The target, a NifU-like protein from the Parcubacteria group: MNIYAQNILNHYQCPRHRGEMPAADASGRELNRSCGDEMTVYVKIKDGLVSAISFTGKGCAISTAAISILSEELIGLSKNEILKMDIDDIRKLLGIEISWRREKCALIGLRALQGALRSLGSDKL
The starting binder, an 88-residue minibinder: SEEEEEEFEEFVEEIVEAAASPRNDRMTAQDVFDLLEAYFGAELFEDVDLEELLEEVGLSEDTYNDPEAFKRLAYALKRVAQEAAARR

The two are predicted to dock like this:
């Protein structure tokens, strides 16, 4: 049984934490102009750690599954930990190879989240 | 094998249900292609031109949320994957 493809389809059909977050600490928006995908990600921070993530927008099955998984897996991480993530982290979470053509689609939610986190201020050492 | 065929049939039925669901934004042929790449392995589809494949099965890139069309596409992609695997 191919559990990775099933997991992607499950998160596409039943996205976790889809919805606006009126009292969010920050939000970020990303567009992929080549396919028209658009995503807004909302975040709450508590004690320096991400306490909630939600999202709205239009996405493909891969982009929707990616942000749905991120919204569960990234709770409890720091801003810095999330800002370091890239396409390889998405590949790991989805459990599949992602062609270079699909990388922007796969990343749209993570980039929106990272933008939201950057808007909270400088994370200098 | 019969188990592999049954597993694929179940996966296709989930795609069909997703395409029919009022909750989905707009499930497209690209989504079906991405899901089959995940299912079989992206390397088996390196030589595929989705537009050409869609024309061969009587579909277009404008097709969205069409359960019967997506079922045809899924089986066409399975044949592509099986043929590519045989050549490797």
């Amino acid at each position: 049984m191919n559990i990775y493809a099933q997991n992607i389809l499950n998160h596409y059909q039943c996205p976790r934490h889809r919805g606006e977050m009126p009292a969010a600490d920050a939000s970020g928006r990303e567009l992929n102009r080549s396919c028209g995908d658009e995503m807004t990600v909302y975040v709450k921070i508590k004690d320096g750690l991400v306490s909630a993530i939600s999202f709205t927008g239009k996405g493909c099955a891969i982009s929707t599954a990616a942000i749905s998984i991120l919204s569960e897996e990234l709770i409890g991480l720091s801003k810095n930990e999330i800002l370091k993530m890239d396409i390889d982290d998405i590949r790991k979470l989805l459990g599949i190879e992602i062609s270079w053509r699909r990388e922007k689609c796969a990343l749209i939610g993570l980039r929106a989240l990272q933008g939201a986190l950057r808007s909270l201020g400088s994370d200098k050492l | 094998s019969e188990e592999e065929e049954e597993e694929f049939e179940e996966f296709v039925e989930e795609i069909v249900e997703a395409a029919a669901s009022p909750r989905n934004d707009r499930m497209t042929a690209q989504d079906v292609f991405d899901l089959l790449e995940a299912y079989f392995g992206a390397e088996l589809f390196e030589d595929v031109d989705l537009e050409e494949l869609l024309e061969e099965v009587g579909l277009s890139e404008d097709t969205y949320n069409d359960p019967e069309a997506f079922k045809r596409l899924a089986y066409a992609l399975k044949r592509v994957a099986q043929e590519a695997a045989a050549r490797r």

NifU-family proteins are best known as scaffolds on which iron-sulfur clusters are built. The site is a patch made of the target's N-terminal tail (M1, N2), the helix that follows it (A5, Q6, I8, L9, Y12, Q13), a short stretch around C60, A61 and I62, and a region with I96 and the positively charged R102. It therefore mixes nonpolar side chains, exposed backbone and positive charge.

In the starting model, two helices of the binder do most of the work. On helix 1, E7 meets M1, F11 nestles among A5, Q6 and L9, E14 lies against L9, and A18 sits by Q13. On helix 2, Q30 and D34 reach R102, D31 hydrogen-bonds to the backbone of A61, L35 covers I8 and L9, and A38 and Y39 sit near the N-terminal tail. The loop between them places N24 and M27 against Y12. Every structure here, and every change in binding, was computed and not measured.

### A18→V/N24→D/L35→G

Three mutations arrive together. On the binder, A18 touches the target's Q13, N24 touches Y12, and L35 covers I8 and L9. Would this candidate outcompete the best design so far, which is still the starting one?

Plausibly not: it is predicted to lose by a wide margin, and the starting design stays. The model finds no reliable placement for any of the three new residues. Glycine has no side chain to replace leucine's nonpolar bulk, which may be part of the trouble, but the three mutations cannot be separated here.

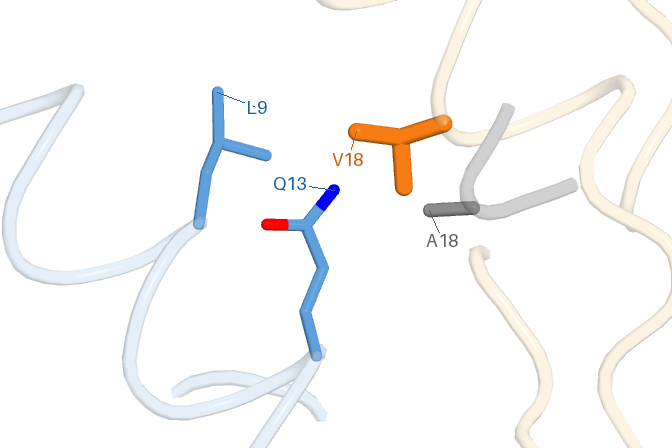
Close-up of A18→V, with the old side chain in gray, the new one in orange and the target's L9 and Q13 in blue. Here and below, any dashes link polar atoms that lie close in one sampled model; the text follows the consensus of the predictions, so the two can differ.

### E14→Q/N24→Y/D31→Y

Next, the starting design takes three other mutations. E14 lies against L9, N24 against Y12, and D31 sits beside C60 and A61 while its side chain hydrogen-bonds to the backbone of A61. Judge this candidate: does predicted binding to the target drop?

Yes, it drops, and heavily, so the starting design is kept again. Once more the model cannot settle the new residues against the target. Tyrosine at 31 is much larger than aspartate and carries no charge, so it may not replace what D31 did, though the other two mutations could share the blame.

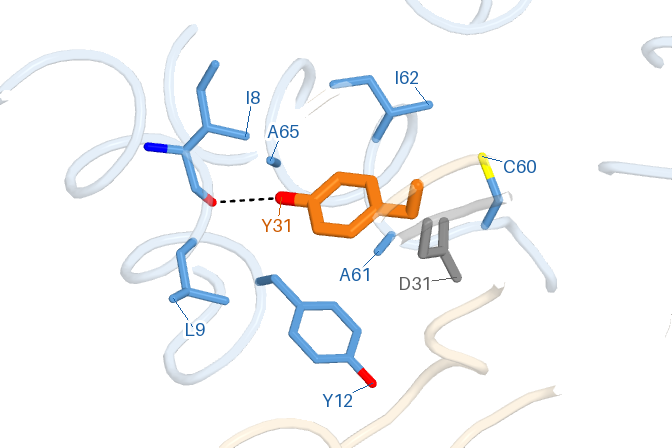
Close-up of D31→Y near the target's I8, L9, Y12, C60, A61, I62 and A65.

### D34→Q

Now a single mutation. D34, on helix 2, rests against I62 and R102 and forms a salt bridge with R102. Glutamine is uncharged, so that salt bridge must go. Should D34→Q be avoided?

No, it is predicted to improve binding, and this candidate becomes the best design so far. Q34 still touches I62 and R102, adds C60, and its side chain hydrogen-bonds to the backbone of A61 and I62. Nearby, Q30 now hydrogen-bonds to R102 and D31 to Y12. A likely reading is that a longer, neutral, polar side chain suits this exposed backbone well enough to repay the lost charge pair.

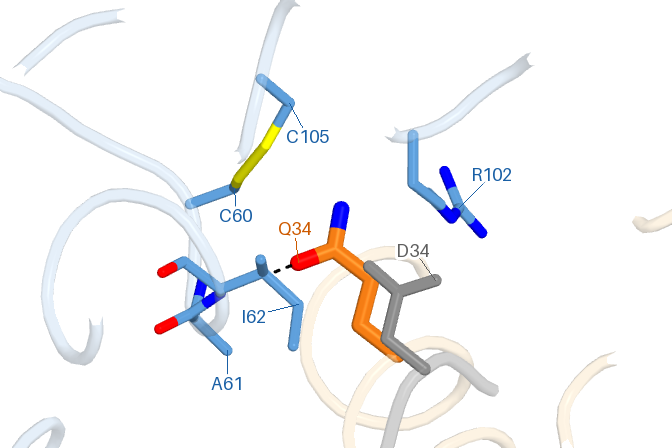
Close-up of D34→Q beside the target's C60, A61, I62, R102 and C105.

### F33→W/L35→F/A42→L

Three nonpolar residues are exchanged for larger ones. F33 only grazes R101 and R102, L35 lies on L9 and A61, and A42, in the loop after helix 2, just reaches S99. What is the predicted binding outcome?

No meaningful shift, so the D34→Q design remains the best. F35 spreads over I8, L9, Y12 and A61, and L42 now sits against E97, I98 and S99, while W33 merely grazes R102. Meanwhile E37 loses its salt bridge with R101. The added nonpolar contact and the lost charge pair may roughly cancel.

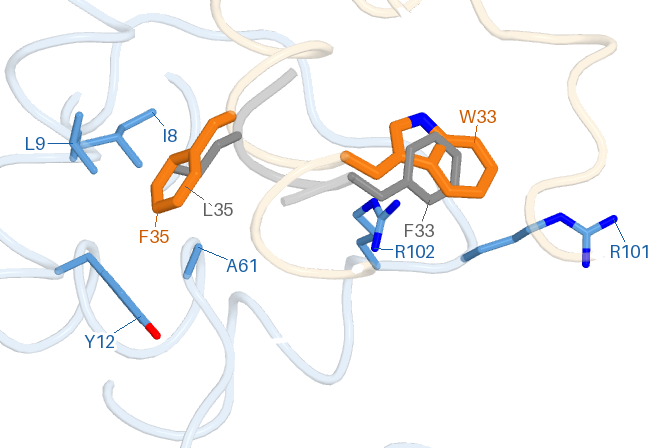
Close-up of L35→F and F33→W near the target's I8, L9, Y12, A61, R101 and R102.

### F11→E

F11 sits in the middle of helix 1's contact with the target, against A5, Q6 and L9. Glutamate would put a negative charge there instead of an aromatic ring. How would predicted binding shift, if at all?

It shifts sharply downward, and the best design so far is unchanged. E11 touches M1 instead of the three residues F11 covered. E14 loses L9 and D31 loses Y12, and a new salt bridge between D25 and the target's R18 does not make up for it. Most likely, a charged side chain is a poor match for the nonpolar surface of A5 and L9.

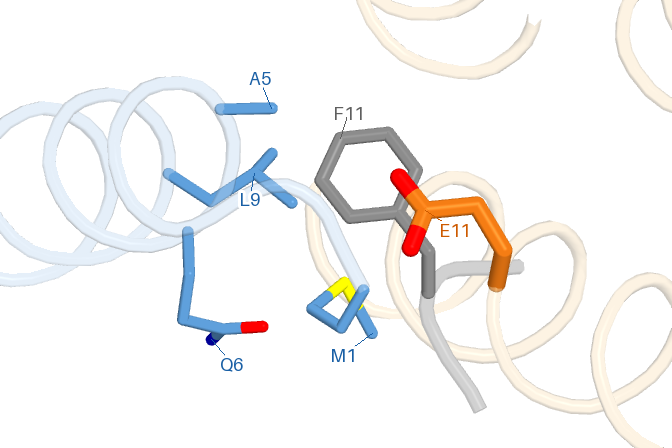
Close-up of F11→E near the target's M1, A5, Q6 and L9.

### R23→Q

R23 lies in the loop between the helices, where it lightly brushes Q13 and C14. Glutamine keeps some length and polarity but drops the positive charge. Does this candidate enhance predicted binding?

No, predicted binding is essentially unaltered, and the mutation is not carried forward. Q23 has no lasting contact with the target. R23 had little to lose, so its charge probably matters little here.

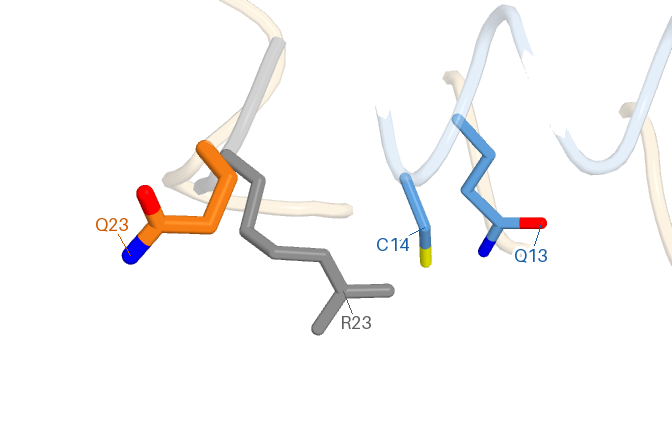
Close-up of R23→Q near the target's Q13 and C14.

### F11→W/S21→Y/A38→S

Here F11, which covers A5, Q6 and L9, is exchanged for a larger aromatic residue. In the same candidate, S21, which grazes Q13, becomes tyrosine, and A38, which rests on A5 and I96, becomes serine. Would it outcompete the best design so far?

Plausibly it would lose, and by a lot, so the best design so far stands. W11 still reaches the same three target residues, so the contacts at 11 do not explain the fall. Y21 finds no stable partner, and S38 has a backbone hydrogen bond to N2 but no longer rests on A5 and I96. Losing alanine's small nonpolar contact may contribute, but no single mutation can be blamed.

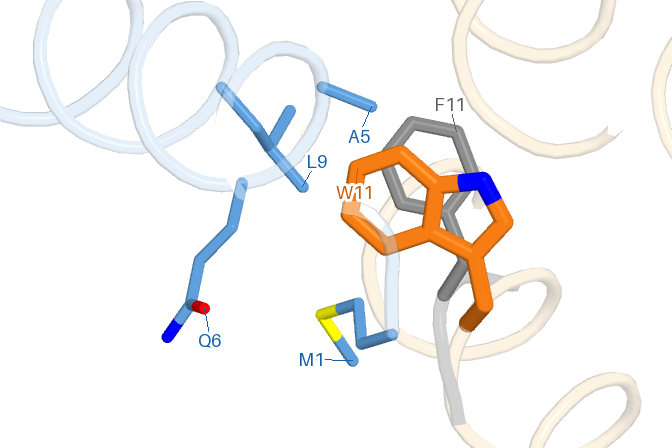
Close-up of F11→W near the target's M1, A5, Q6 and L9.

### A42→I

A42 hardly reaches S99, and isoleucine would give it more nonpolar surface. Judge this candidate: does predicted binding drop?

No, it holds steady, and the best design so far is kept. I42 does press against E97 and S99, but E37 again loses its salt bridge with R101. As with leucine at this position, gain and loss may offset each other.

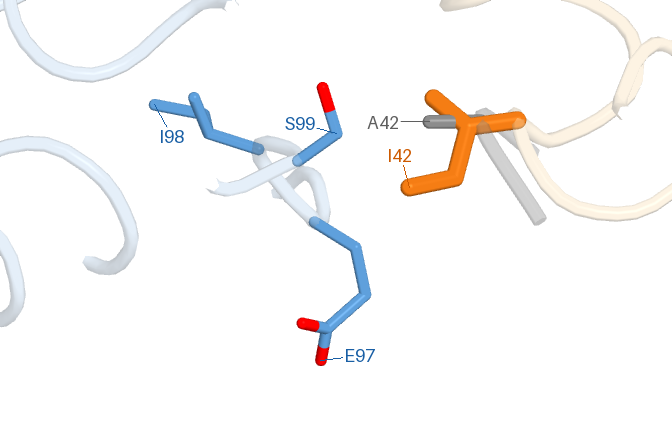
Close-up of A42→I near the target's E97, I98 and S99.

### E14→D

E14 leans on L9 from helix 1. Aspartate keeps the negative charge on a shorter side chain. Should this mutation be avoided?

Not necessarily; the prediction is neutral, and the best design so far does not change. D14 makes only glancing contact with L9 and Q13. The shorter reach probably explains the weaker contact, which seems to cost little.

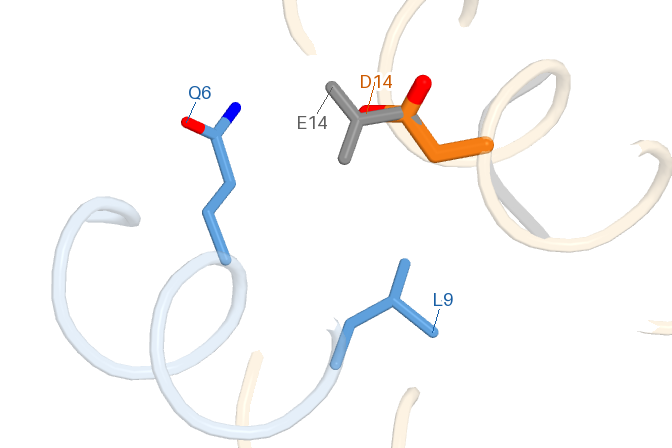
Close-up of E14→D near the target's Q6 and L9.

### D31→Y

This mutation appeared earlier in company; now it stands alone. In the best design so far, D31 rests against Y12 and A61 and hydrogen-bonds to both Y12 and the backbone of A61. What is the predicted outcome?

A large reduction, so D31 stays. The model has no trustworthy position for Y31. This one mutation is enough to undo the predicted binding, probably because a bulky aromatic side chain cannot stand in for a small, charged one at this spot.

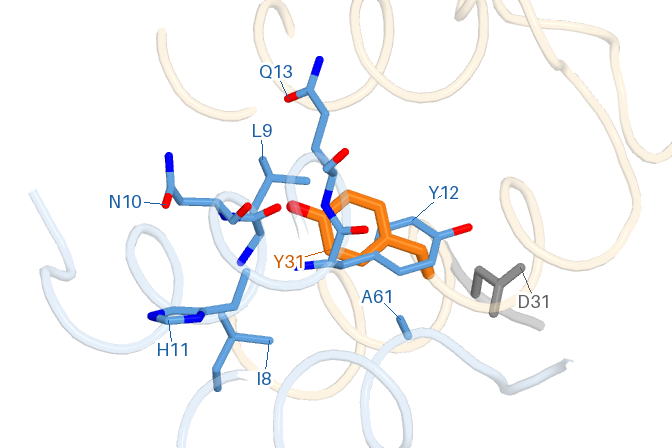
Close-up of D31→Y, with the variant laid onto the earlier design's pose, near the target's I8, L9, N10, H11, Y12, Q13 and A61.

### L35→N

L35 lies against L9 and A61. Asparagine is of similar size but polar. How, if at all, would predicted binding shift?

It shifts strongly downward, and the best design so far keeps its leucine. No dependable placement emerges for N35. Since size changes little, the likely fault is polarity: an amide is a poor partner for this nonpolar surface.

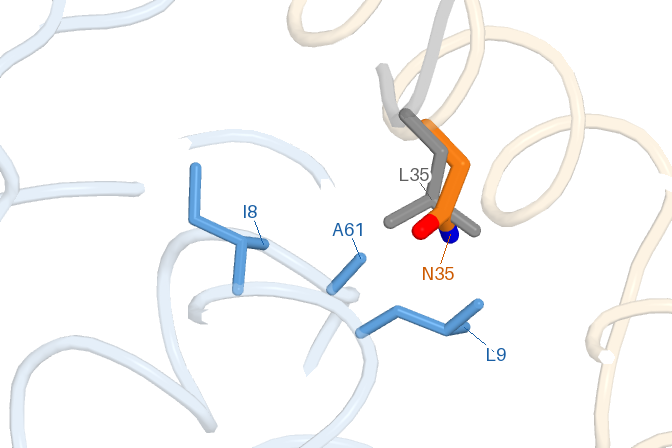
Close-up of L35→N near the target's I8, L9 and A61.

### R23→K

Back in the loop, R23 still only skims Q13 and C14. Lysine keeps the positive charge. Does it enhance predicted binding?

No, binding is predicted to stay the same, and the mutation is left out. K23 skims the same two residues. Like the glutamine before it, this suggests a position that asks for little in particular.

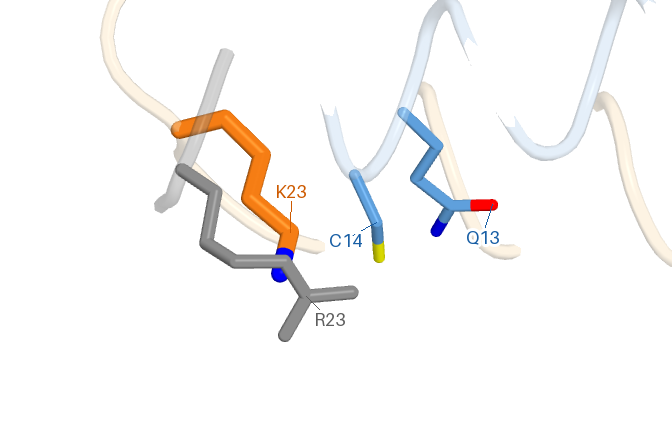
Close-up of R23→K near the target's Q13 and C14.

### F45→Y

F45 lies in the loop beyond helix 2, and its backbone hydrogen-bonds to R101. Tyrosine keeps the ring and adds a hydroxyl. Would this candidate outcompete the best design so far?

Plausibly not; the two look evenly matched in the predictions, and F45 remains. Y45 just grazes R101, without the backbone hydrogen bond. That bond therefore seems to add little, and the two aromatic side chains are similar enough to be interchangeable here.

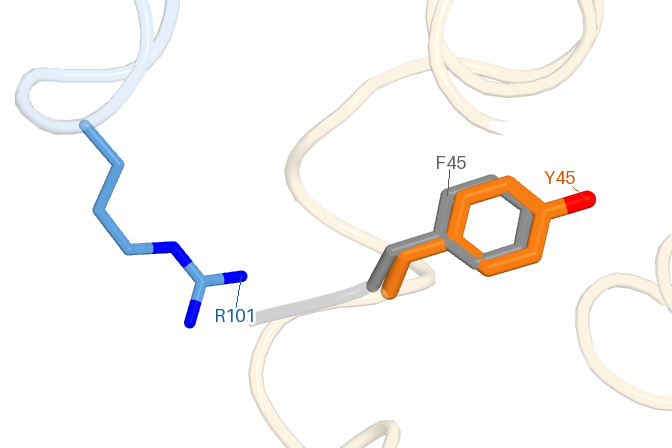
Close-up of F45→Y near the target's R101.

### A18→H/R23→N/D62→E

Three mutations come together again. A18 touches Q13 near the end of helix 1, R23 skims Q13 and C14, and D62 has no stable contact with the target. Does predicted binding drop?

No, it climbs, and all three mutations are carried forward in a new best design so far. H18 now lies against both Y12 and Q13, while N23 and E62 have no steady target contact. Elsewhere, the backbone of E14 hydrogen-bonds to Q13, D25 pairs with the target's R18, and L35 reaches Y12. Histidine's larger, aromatic side chain beside Y12 is the likeliest contributor, but nothing here isolates it.

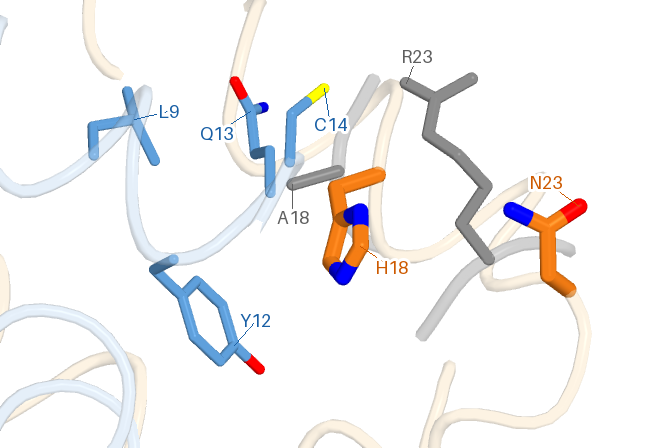
Close-up of A18→H and R23→N near the target's L9, Y12, Q13 and C14.

### F11→P

F11 still covers A5, Q6 and L9. Proline is smaller, has no aromatic ring, and fits poorly inside a helix. Should it be avoided?

Yes, predicted binding drops severely, and the best design so far keeps F11. The model gives no firm position for P11. Losing the large aromatic side chain is a probable cause, perhaps along with strain on the helix.

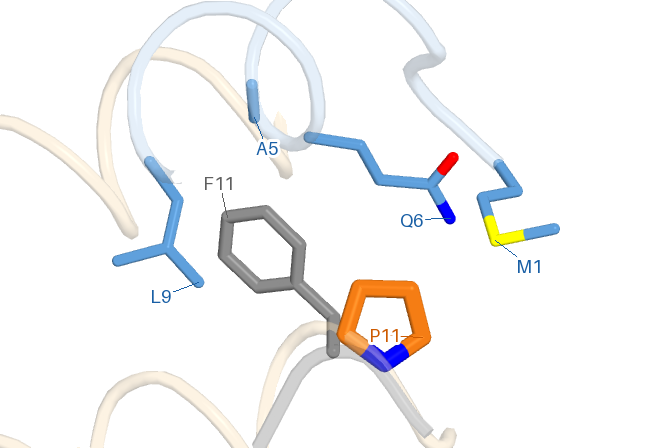
Close-up of F11→P near the target's M1, A5, Q6 and L9.

### F11→L/I15→Y/L35→F

This candidate alters three nonpolar positions at once. F11 covers A5, Q6 and L9, I15 touches L9, and L35 lies on L9, Y12 and A61. What is the predicted outcome?

A large reduction, so none of the three is kept. No new residue takes up a reliable position. All three old side chains share L9, so changing their sizes together may spoil the fit, but which change matters most is unknown.

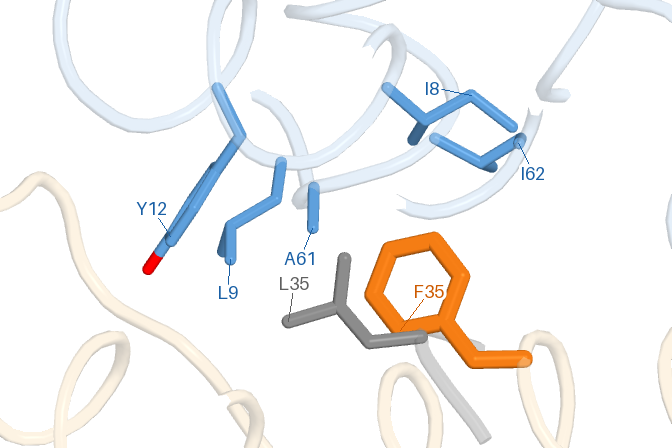
Close-up of L35→F near the target's I8, L9, Y12, A61 and I62.

### E14→Q/F33→L/E37→R

E14 lies against L9, and its backbone hydrogen-bonds to Q13. F33 rests on R101, and E37 forms salt bridges with R101 and R102. How would predicted binding shift?

It shifts far downward, and the best design so far stands. Q14 keeps its contacts and adds a hydrogen bond to Q6, but L33 loses the target and R37 only brushes E97. The whole pose moves: D31 loses Y12 and Q34 loses C60. Placing a positive charge near two arginines is a plausible cause, though the mutations were not tested apart.

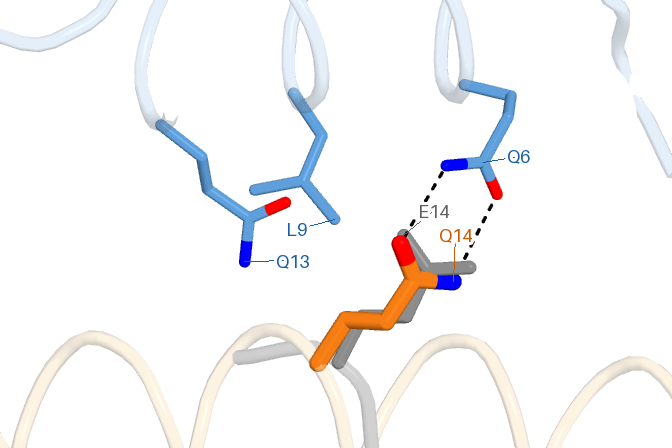
Close-up of E14→Q near the target's Q6, L9 and Q13.

### The final design

The overall best is the design carrying D34→Q and A18→H/R23→N/D62→E, predicted to bind far better than the starting one: SEEEEEEFEEFVEEIVEHAASPNNDRMTAQDVFQLLEAYFGAELFEDVDLEELLEEVGLSEETYNDPEAFKRLAYALKRVAQEAAARR

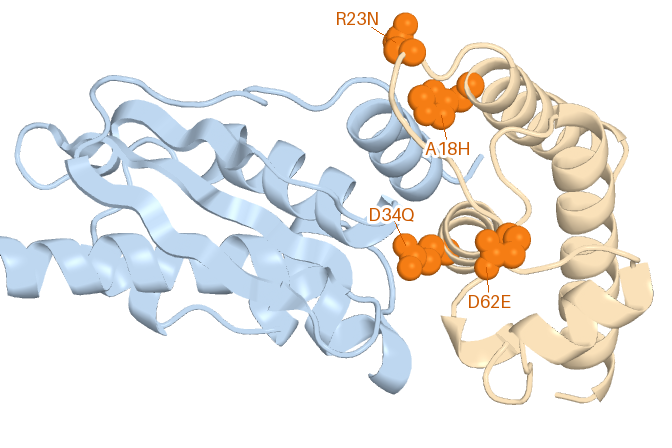
The whole final complex, with the target in pale blue, the binder in pale orange and the side chains that differ from the start as orange spheres.

### What this target wants from a binder

The predictions favor a nonpolar core facing the target's first helix. Position 11 should stay phenylalanine: glutamate and proline each fail alone, while tryptophan and leucine fail only in groups, so their own effect is less certain. Position 35 needs a nonpolar side chain. Leucine serves well and asparagine does not; phenylalanine was neutral in one group and part of a failure in another.

Around A61, the predictions favor polar side chains that can hydrogen-bond to the target's backbone. Aspartate suits position 31, where tyrosine fails even alone, and glutamine at 34 is preferred to aspartate. At position 18, histidine beside Y12 and Q13 looks promising, though it was tested only with two other mutations.

Near R101 and R102, an acidic residue at 37 makes sense, and a positive one is best avoided, with the caution that the reversal was tried only in a group. The salt bridge to R101 alone seems dispensable, since candidates that lost it held steady.

Positions 23, 42 and 45 tolerate the single changes tried, so they offer freedom more than gain. Position 14 accepts aspartate, while glutamine there appeared only in failing groups. The first things to avoid are charge at 11, polarity at 35 and aromatic bulk at 31.